# Interface substitutions in a minibinder against a DUF4097 protein

The starting design is a 72-residue, three-helix minibinder that lies across the strands and loops of its target, a DUF4097 domain-containing protein from unclassified Chloroflexota.

Target sequence, possibly one domain of the protein: MSDQPVVLPMPGHAELRLTTRAGRVAVTAEERPDVLIESDGPLEDRVEADATGRISVRSPWGGSARLDVRCPAGTDLVVGTVAGKVELRGQLGTVRVTTVSGSVEIDRAEEVDVRTVAGNIEVARSAGRCRLQTTSGRATCGSAGDAEMSTMSGQIRLDGATGSVRAHSASGKVEVGIRGQGDVAVQTMSGSVRVEVPQGLRPAMRLKSLVGRPRCECEEGDDCRITVQSLSGKIEVVCAS

Starting binder sequence: NFTADEAKDLPEKALEAADKDEKSPEKFDEAFEEFLDDVFNSDDDDDWNFFNHKAFQKFLQALKEIVEEAEQ

Modelled complex:
């Protein structure tokens, strides 16, 4: 059964740090001046505020604990988990998440940095930089500013970046798009690559594959640079309409 | 060194072991906290491959020891 909620003031520049193991972490950013922390276990001595204004919450031991947090929109957030599920809703500030096998869902943030081994990552929107690293999980981002996405064997999908894109893969499929004139760099070994650029954009392209013939639908120019290097993966560059 | 398959399974095994062996929860928490501190306090870009990160490899080693102790 849960203990009483903990409510703390959230002064400007405060950061929330949440640590869980196998339970669920749910954060909702909303219109409020404080942080509300709820758990299905005791919160005593597991919530700390330090001199820098950081609020730290540790999940209780037990593997099935829930941690539900409501915070002001724009809050900076750091989350660590081993196998727990992380759901971040609403508009956050700078978000950093480290998982091992837990899934991560992020709605909107100013910046995102997510690292996982076997967990799936889904980010709807990052206004600025979005860095997603996985080893065998899927990484998906709807929109970003500058994007850096990498995998060993998981899929990468970025619907569109307003800035530049860097992607690295060993065997996962890579699908990335830009919506502006940012550069795109993709390196893969055996994963297929699809790059979408805005209609009418004329990139300078260097598409290299040891096996297979790259395909490109775009006229060449100097609007941006698209570099794709592959050993055996299929390469396509298409113009979105 | 760990394979990708070992890295996928070991965390869950270690969590299960720590729940069953009441002596292991402190070891797990200590290893996990050290791991998170190493990752979050790093000021350099790591290799694009998080699996190769030294902090993660050290964490996996600590988890392996927890599982082996519980299986004795």
């Amino acid at each position: 059964m849960s203990d009483q909620p903990v409510v703390l003031p959230m002064p400007g520049h405060a950061e929330l740090r949440l640590t869980t193991r196998a339970g669920r972490v749910a954060v909702t950013a909303e219109e409020r001046p404080d942080v509300l922390i709820e758990s299905d276990g005791p919160l005593e001595d597991r919530v700390e505020a330090d001199a820098t204004g950081r609020i730290s919450v540790r999940s209780p031991w037990g593997g099935s604990a829930r941690l539900d947090v409501r915070c002001p929109a724009g809050t900076d957030l750091v989350v660590g988990t081993v196998a727990g599920k992380v759901e971040l809703r609403g508009q956050l500030g700078t978000v950093r998440v480290t998982t091992v096998s837990g899934s991560v869902e992020i709605d909107r943030a100013e910046e995102v940095d997510v690292r996982t081994v076997a967990g799936n990552i889904e980010v709807a929107r990052s206004a600025g930089r979005c860095r997603l690293q996985t080893t065998s999980g899927r990484a998906t981002c709807g929109s970003a500013g500058d994007a850096e996405m990498s995998t060993m064997s998981g899929q990468i999908r970025l619907d569109g970046a307003t800035g530049s894109v860097r992607a690295h893969s060993a065997s996962g499929k890579v699908e990335v798009g830009i919506r502006g004139q940012g550069d795109v760099a993709v390196q893969t070994m055996s994963g297929s690559v699809r790059v979408e650029v805005p209609q009418g954009l004329r990139p300078a392209m260097r598409l290299k594959s040891l096996v297979g013939r790259p395909r490109c639908e775009c006229e060449e120019g100097d609007d941006c640079r698209i570099t794709v290097q592959s050993l055996s993966g299929k390469i396509e560059v298409v113009c979105a309409s | 060194n760990f394979t990708a398959d070992e890295a996928k399974d070991l965390p869950e095994k270690a969590l299960e072991a720590a729940d069953k062996d009441e002596k292991s929860p402190e070891k797990f928490d200590e290893a996990f906290e050290e791991f998170l501190d190493d990752v979050f306090n790093s000021d350099d870009d790591d290799d694009w491959n998080f699996f190769n990160h030294k902090a993660f490899q050290k964490f996996l080693q600590a988890l392996k020891e927890i599982v082996e102790e519980a299986e004795q």

Helix 2 supplies much of the interface. Binder F28 sits against target R21, W61 and V82, while binder F32, L36 and F40 continue across the strands. Binder D29, E33 and D37 form salt bridges with target R21, R58 and R17, respectively. The following binder loop, including W48 and F50, extends over target R115, Q133 and M152, and helices 1 and 3 add packing contacts.

All structures are models, and each gain, loss or retention of binding is computed rather than measured. Each design is made from and compared with the baseline, the best design so far.

## 1. L36->T and W48->E

Predicted affinity falls with L36->T and W48->E. In the baseline, binder L36 in helix 2 rests on target G80 and T98. Binder loop residue W48 lies against target S150, M152 and H168, with backbone hydrogen bonds to Q133 and S150. The variant cannot be placed reliably. Loss of nonpolar surface is a plausible cause, but neither substitution can be singled out, and both are dropped.

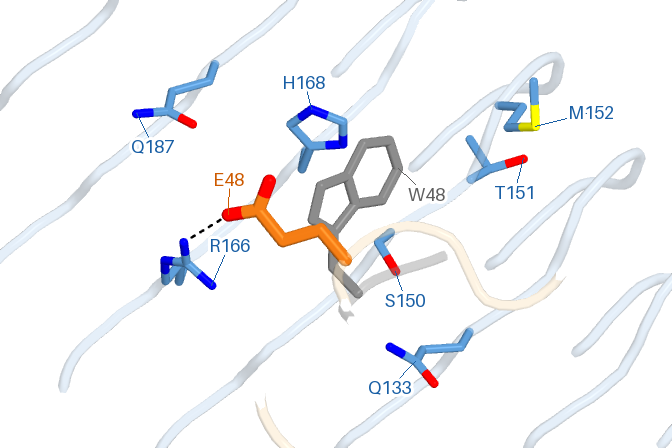
W48->E near target Q133, S150, M152 and H168, with the old side chain gray, the new one orange and target residues blue. The close-ups each come from a single predicted structure, whose polar contacts are dashed; the discussion ignores those that don't recur across predictions.

## 2. F28->I

F28->I is predicted to weaken binding. The phenylalanine, early in helix 2, meets target R21, W61 and V82, whereas the isoleucine design has no dependable bound arrangement. A branched aliphatic group may substitute poorly for a flat ring beside arginine and tryptophan. The baseline keeps F28.

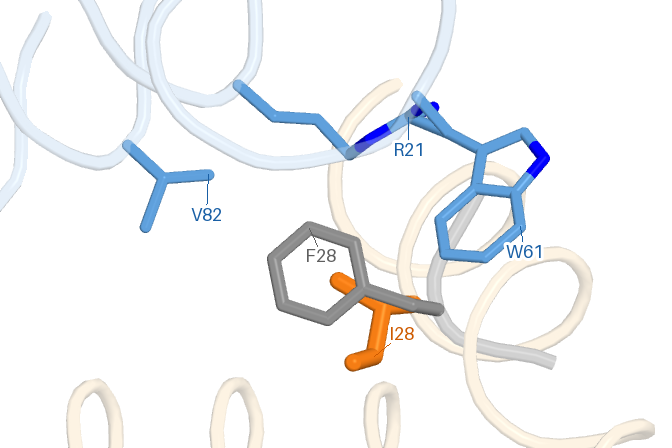
F28->I beside target R21, W61 and V82.

## 3. E33->S and F50->P

The design carrying E33->S and F50->P is expected to be a weaker binder. Serine removes the helix 2 charge that pairs with target R58, and proline replaces a loop ring that covers target T98, R115, T116 and V117. Proline also restricts the backbone. With the variant's placement uncertain, either change could be responsible, and neither is kept.

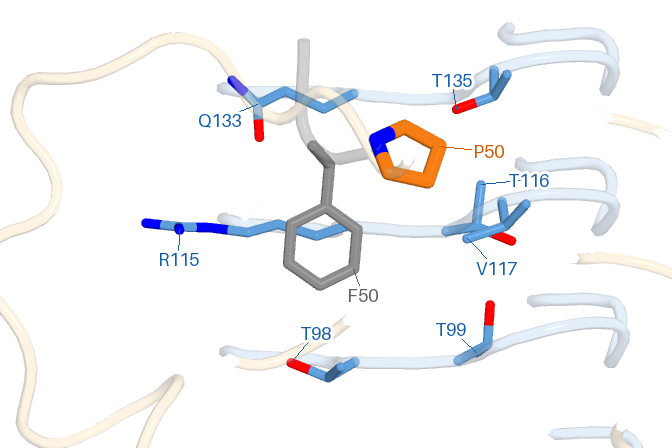
F50->P near target T98, R115, T116 and V117, with the variant overlaid on the earlier design's pose.

## 4. H53->Q

Predicted binding is essentially unchanged by H53->Q. The binder's loop histidine only grazes target R115, while glutamine hydrogen-bonds to target R115 and Q133. Binder E33 and L36 also gain contacts with target R17, but binder F40 loses its packing against target V78 and its backbone hydrogen bond to target R96. The gains and losses may cancel. The baseline stands.

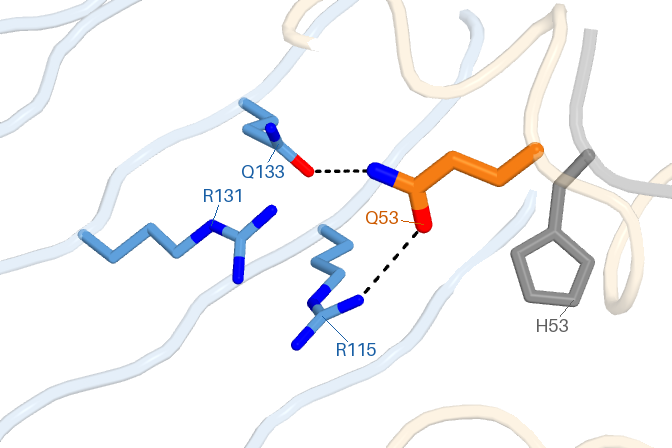
H53->Q with target R115, R131 and Q133.

## 5. P25->V and D46->E

Together, P25->V and D46->E leave predicted affinity about level. Valine in helix 2 leans on target W61 as proline does, suggesting that either small nonpolar group serves. Binder loop residue D46 has only a marginal contact with target R131, and glutamate finds no lasting partner. Binder F50 loses contact with target V117. Neither substitution is carried forward.

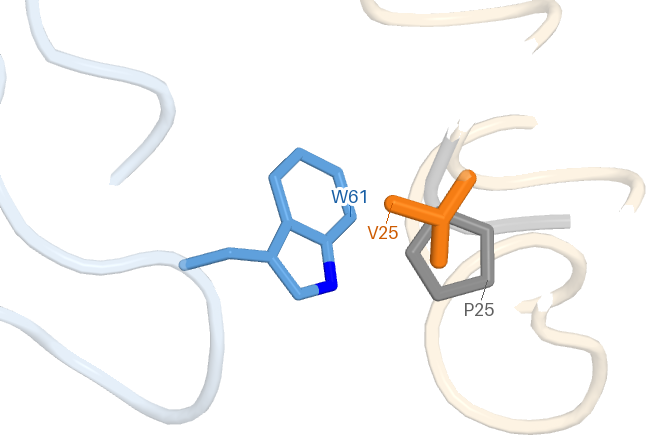
P25->V next to target W61.

## 6. A18->F

With A18->F, predicted binding is weaker. The helix 1 alanine lies against target W61, which binder L15, P25 and F28 also touch. No reliable complex emerges for the variant, so crowding of this occupied site by the larger ring remains an inference. Alanine stays.

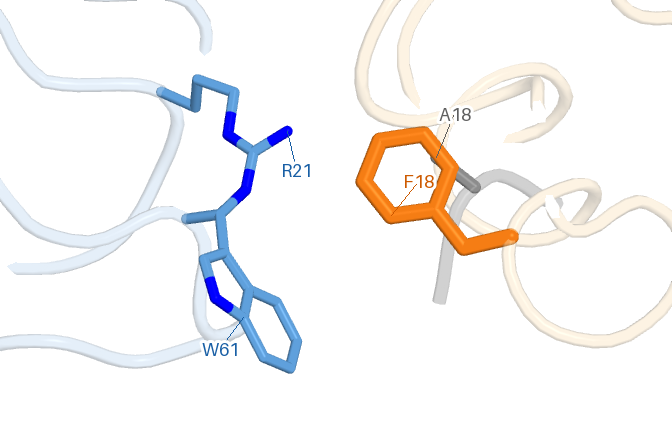
A18->F beside target R21 and W61.

## 7. W48->S

W48->S has little effect on predicted affinity. Serine gives up the tryptophan's packing on target S150, M152 and H168, along with the backbone hydrogen bonds, and merely brushes target Q133. Elsewhere, binder D44 gains a salt bridge to target R115, although it also approaches the like-charged target D113. The large ring appears dispensable here, perhaps because other contacts compensate. The baseline is unchanged.

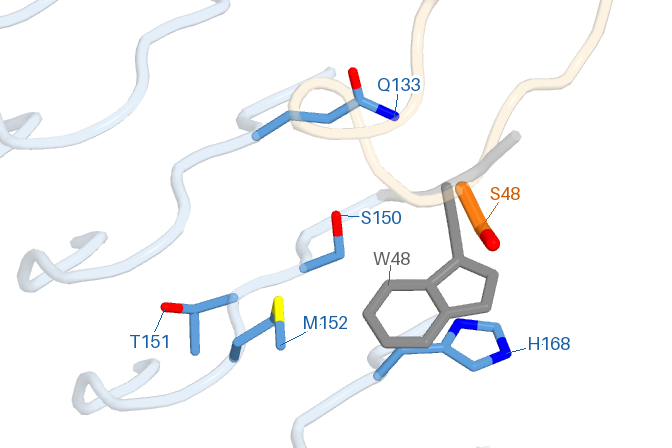
W48->S near target Q133, S150, M152 and H168.

## 8. F50->N

The F50->N design is expected to bind about as well as the baseline. The ring's contacts with target T98, R115, T116 and V117 give way to a glancing contact with target Q133. Binder A7 and K8 now reach target V117 and A118, respectively, and binder F35 meets target V100 in place of binder F56. This redistribution may offset the loss. The substitution is not adopted.

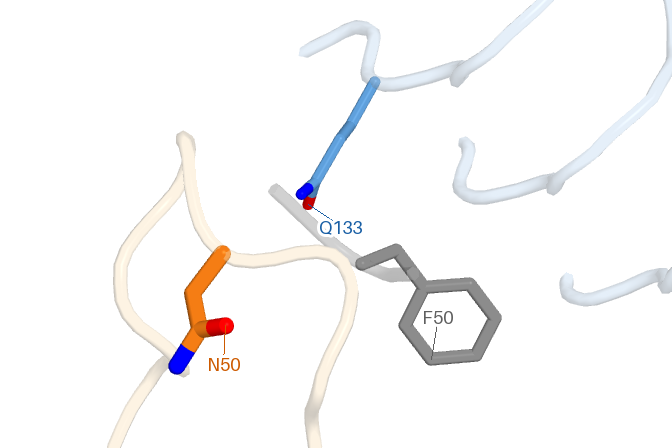
F50->N near target Q133, with the old binder overlaid on the new pose.

## 9. F28->Q

F28->Q lowers predicted affinity. It removes the ring that lies among target R21, W61 and V82, and the variant's position on the target is unresolved. Because polar glutamine and nonpolar isoleucine both fare worse, the site probably favors the size and aromatic face of phenylalanine. F28 remains in the binder.

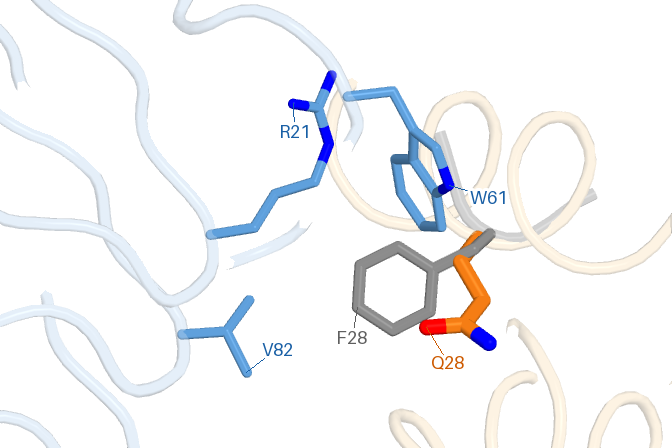
F28->Q with target R21, W61 and V82, the variant superimposed on the earlier design's pose.

## 10. D47->E and F51->K

Combining D47->E with F51->K is predicted to weaken binding. In the baseline loop, D47 makes a backbone hydrogen bond with target Q133, and F51 touches target T135. The variant yields no trustworthy docking geometry. A longer acid could disturb the loop, or lysine could pack less well than the ring, but the effects cannot be separated. Both are set aside.

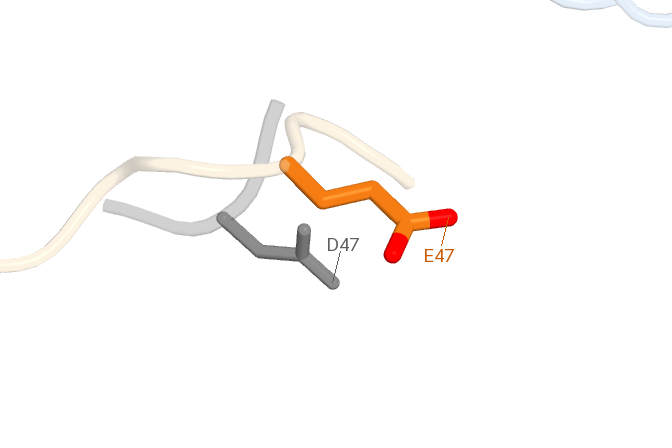
D47->E, with no target residue close enough to be drawn.

## 11. W48->S and F50->Q

Predicted affinity falls when W48->S accompanies F50->Q. The pair removes the loop rings facing target M152 and H168 on one side and target R115 and V117 on the other, and the complex becomes poorly defined. Each ring can be replaced alone (designs 7 and 8), so one may cover for the other. However, glutamine at binder position 50 is not tested alone and could itself be unfavorable. The baseline holds.

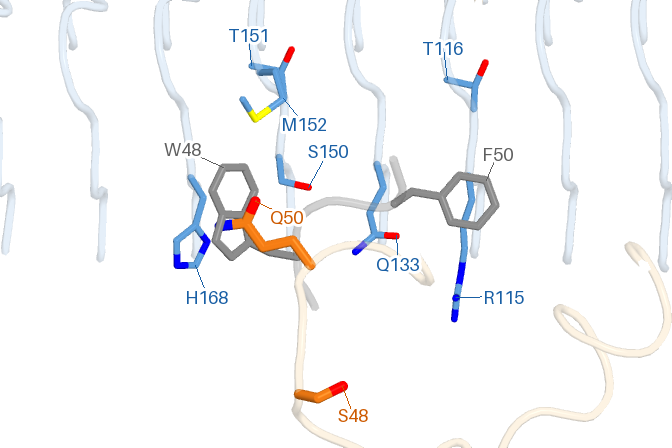
W48->S and F50->Q near target R115, Q133, M152 and H168, with the variant overlaid on the earlier design's pose.

## 12. F32->H

Predicted affinity rises sharply with F32->H. In the middle of helix 2, phenylalanine touches target T19, G80, T81 and V82, whereas histidine keeps only T81 and V82. Neighboring binder E33 gains a salt bridge to target R17 and a hydrogen bond to target T19. Binder L36 trades target T98 for R17, and binder F40 loses some contact.

A smaller, more polar ring may suit this threonine-lined patch and let the helix settle closer to target R17. Whatever the mechanism, the gain belongs to this single substitution, and the design becomes the baseline.

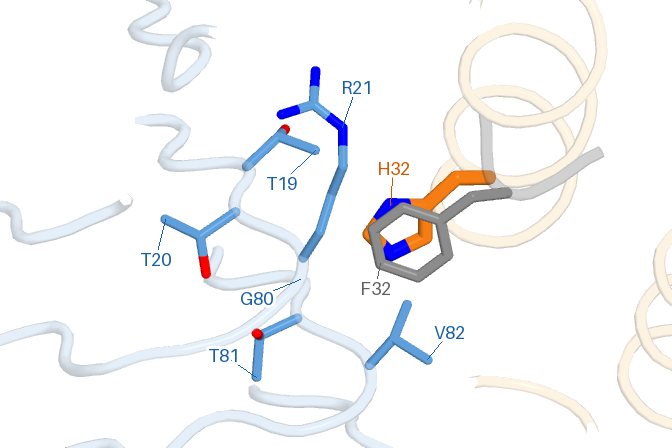
F32->H among target T19, G80, T81 and V82.

## 13. L15->I and W48->P

Adding L15->I and W48->P makes predicted binding much stronger. In helix 1, isoleucine keeps the leucine's contact with target R21 and exchanges target W61 for V82. In the loop, proline retains the backbone hydrogen bonds with target Q133 and S150 and still rests on target M152 and H168. Binder D19 now reaches target W61, and binder D29 gains a salt bridge to target R46. Binder H32 shifts from target V82 to G80, while binder E33 loses its hydrogen bond to target T19.

Proline may hold the loop in a suitable shape, and isoleucine may improve the fit of helix 1, but neither is tested alone. Both join H32 in the new baseline.

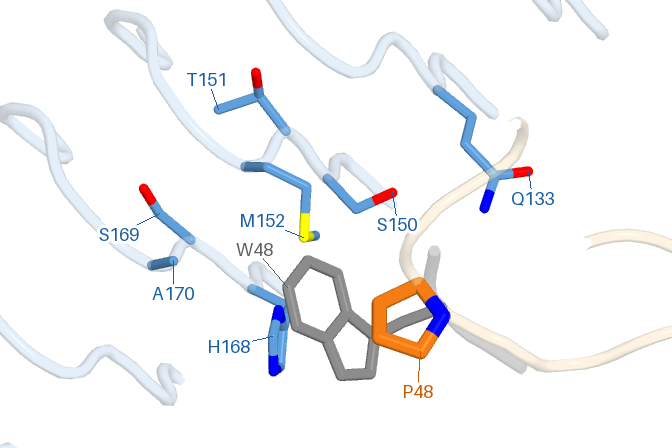
W48->P near target Q133, S150, M152 and H168.

## 14. N52->T

The N52->T design is expected to be a weaker binder. Neither side chain at this loop position keeps in contact with the target, so local contacts do not explain the result. Elsewhere, binder D29 loses its salt bridge to target R21 and binder F51 leaves target V117, which suggests an indirect effect through loop shape. Asparagine is retained.

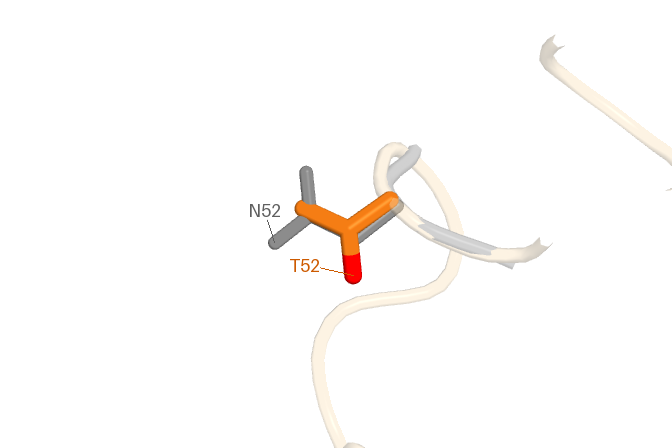
N52->T, with no target residue near enough to show.

## 15. N49->E

N49->E reduces predicted affinity. Both side chains lie against target M152, but only asparagine hydrogen-bonds to target T135. The salt bridge between binder E33 and target R58 also disappears, and packing is both gained and lost along the helices. The short, neutral amide probably fits this loop site better than a longer, charged group. The baseline keeps N49.

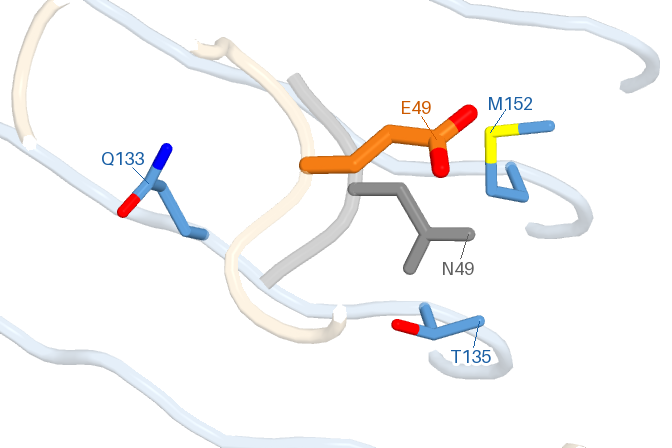
N49->E beside target Q133, T135 and M152.

## 16. P48->S and N49->E

With P48->S and N49->E, predicted binding is far weaker. Serine loses the proline's backbone hydrogen bonds and its packing on target M152 and H168, scarcely reaching target Q133. Glutamate again touches target M152 without bonding to T135. Binder D47 also loses its backbone hydrogen bond to target Q133 and approaches the like-charged target E148. The drop exceeds that for N49->E alone, suggesting that proline helps organize the loop, at least in this background. Neither substitution is kept.

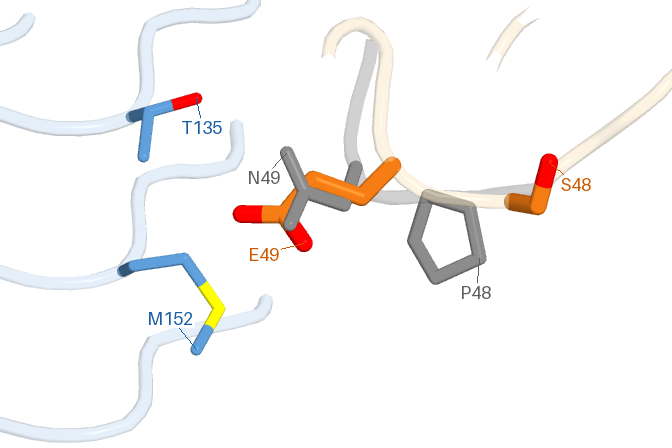
P48->S and N49->E near target T135 and M152, with the old binder overlaid on the new pose.

## The best design

Design 13 is the best overall. It carries L15->I, F32->H and W48->P, has a confidently modelled interface, and is predicted to bind far more strongly than the starting design.

Final binder sequence: NFTADEAKDLPEKAIEAADKDEKSPEKFDEAHEEFLDDVFNSDDDDDPNFFNHKAFQKFLQALKEIVEEAEQ

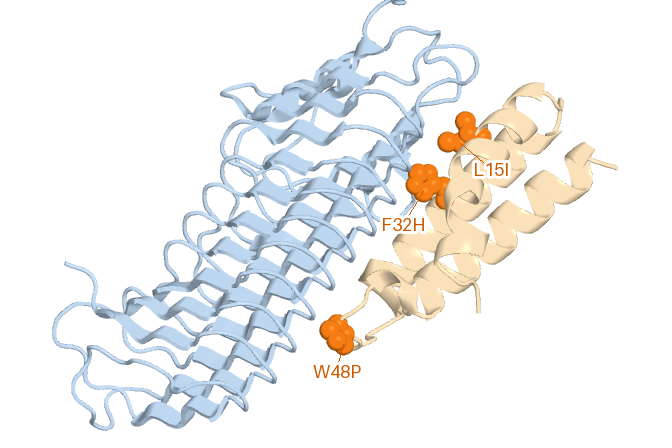
The final complex, with the target pale blue, the binder pale orange and the side chains that differ from the start shown as orange spheres.

## What the target favors in a binder

The predictions favor a helix 2 that combines packing with acidic side chains. Binder position 28 does best with phenylalanine against target R21, W61 and V82, while position 32 does much better with histidine than phenylalanine beside target G80 and T81. Binder F35, L36, V39 and F40 cover the strands around target T98 and R115, and binder D29, E33 and D37 pair with target R21, R46, R58 and R17. Support for these last two groups comes mainly from modelled contacts, since none is substituted alone.

In the binder loop, the predictions appear to favor backbone fit over bulk. The preferred arrangement has D47 and P48 making backbone hydrogen bonds at target Q133 and S150, asparagine at binder position 49 bonding to target T135, and asparagine retained at binder position 52. In helix 1, it has a small alanine at position 18 and isoleucine at 15, although the isoleucine's own contribution is unknown.

The predictions disfavor isoleucine or glutamine at binder position 28, a bulky ring at 18, glutamate at 49, threonine at 52, and the polar pairing of serine at 48 with glutamine at 50. Extra hydrogen bonds, as at binder position 53, need not raise predicted affinity when contacts are lost elsewhere.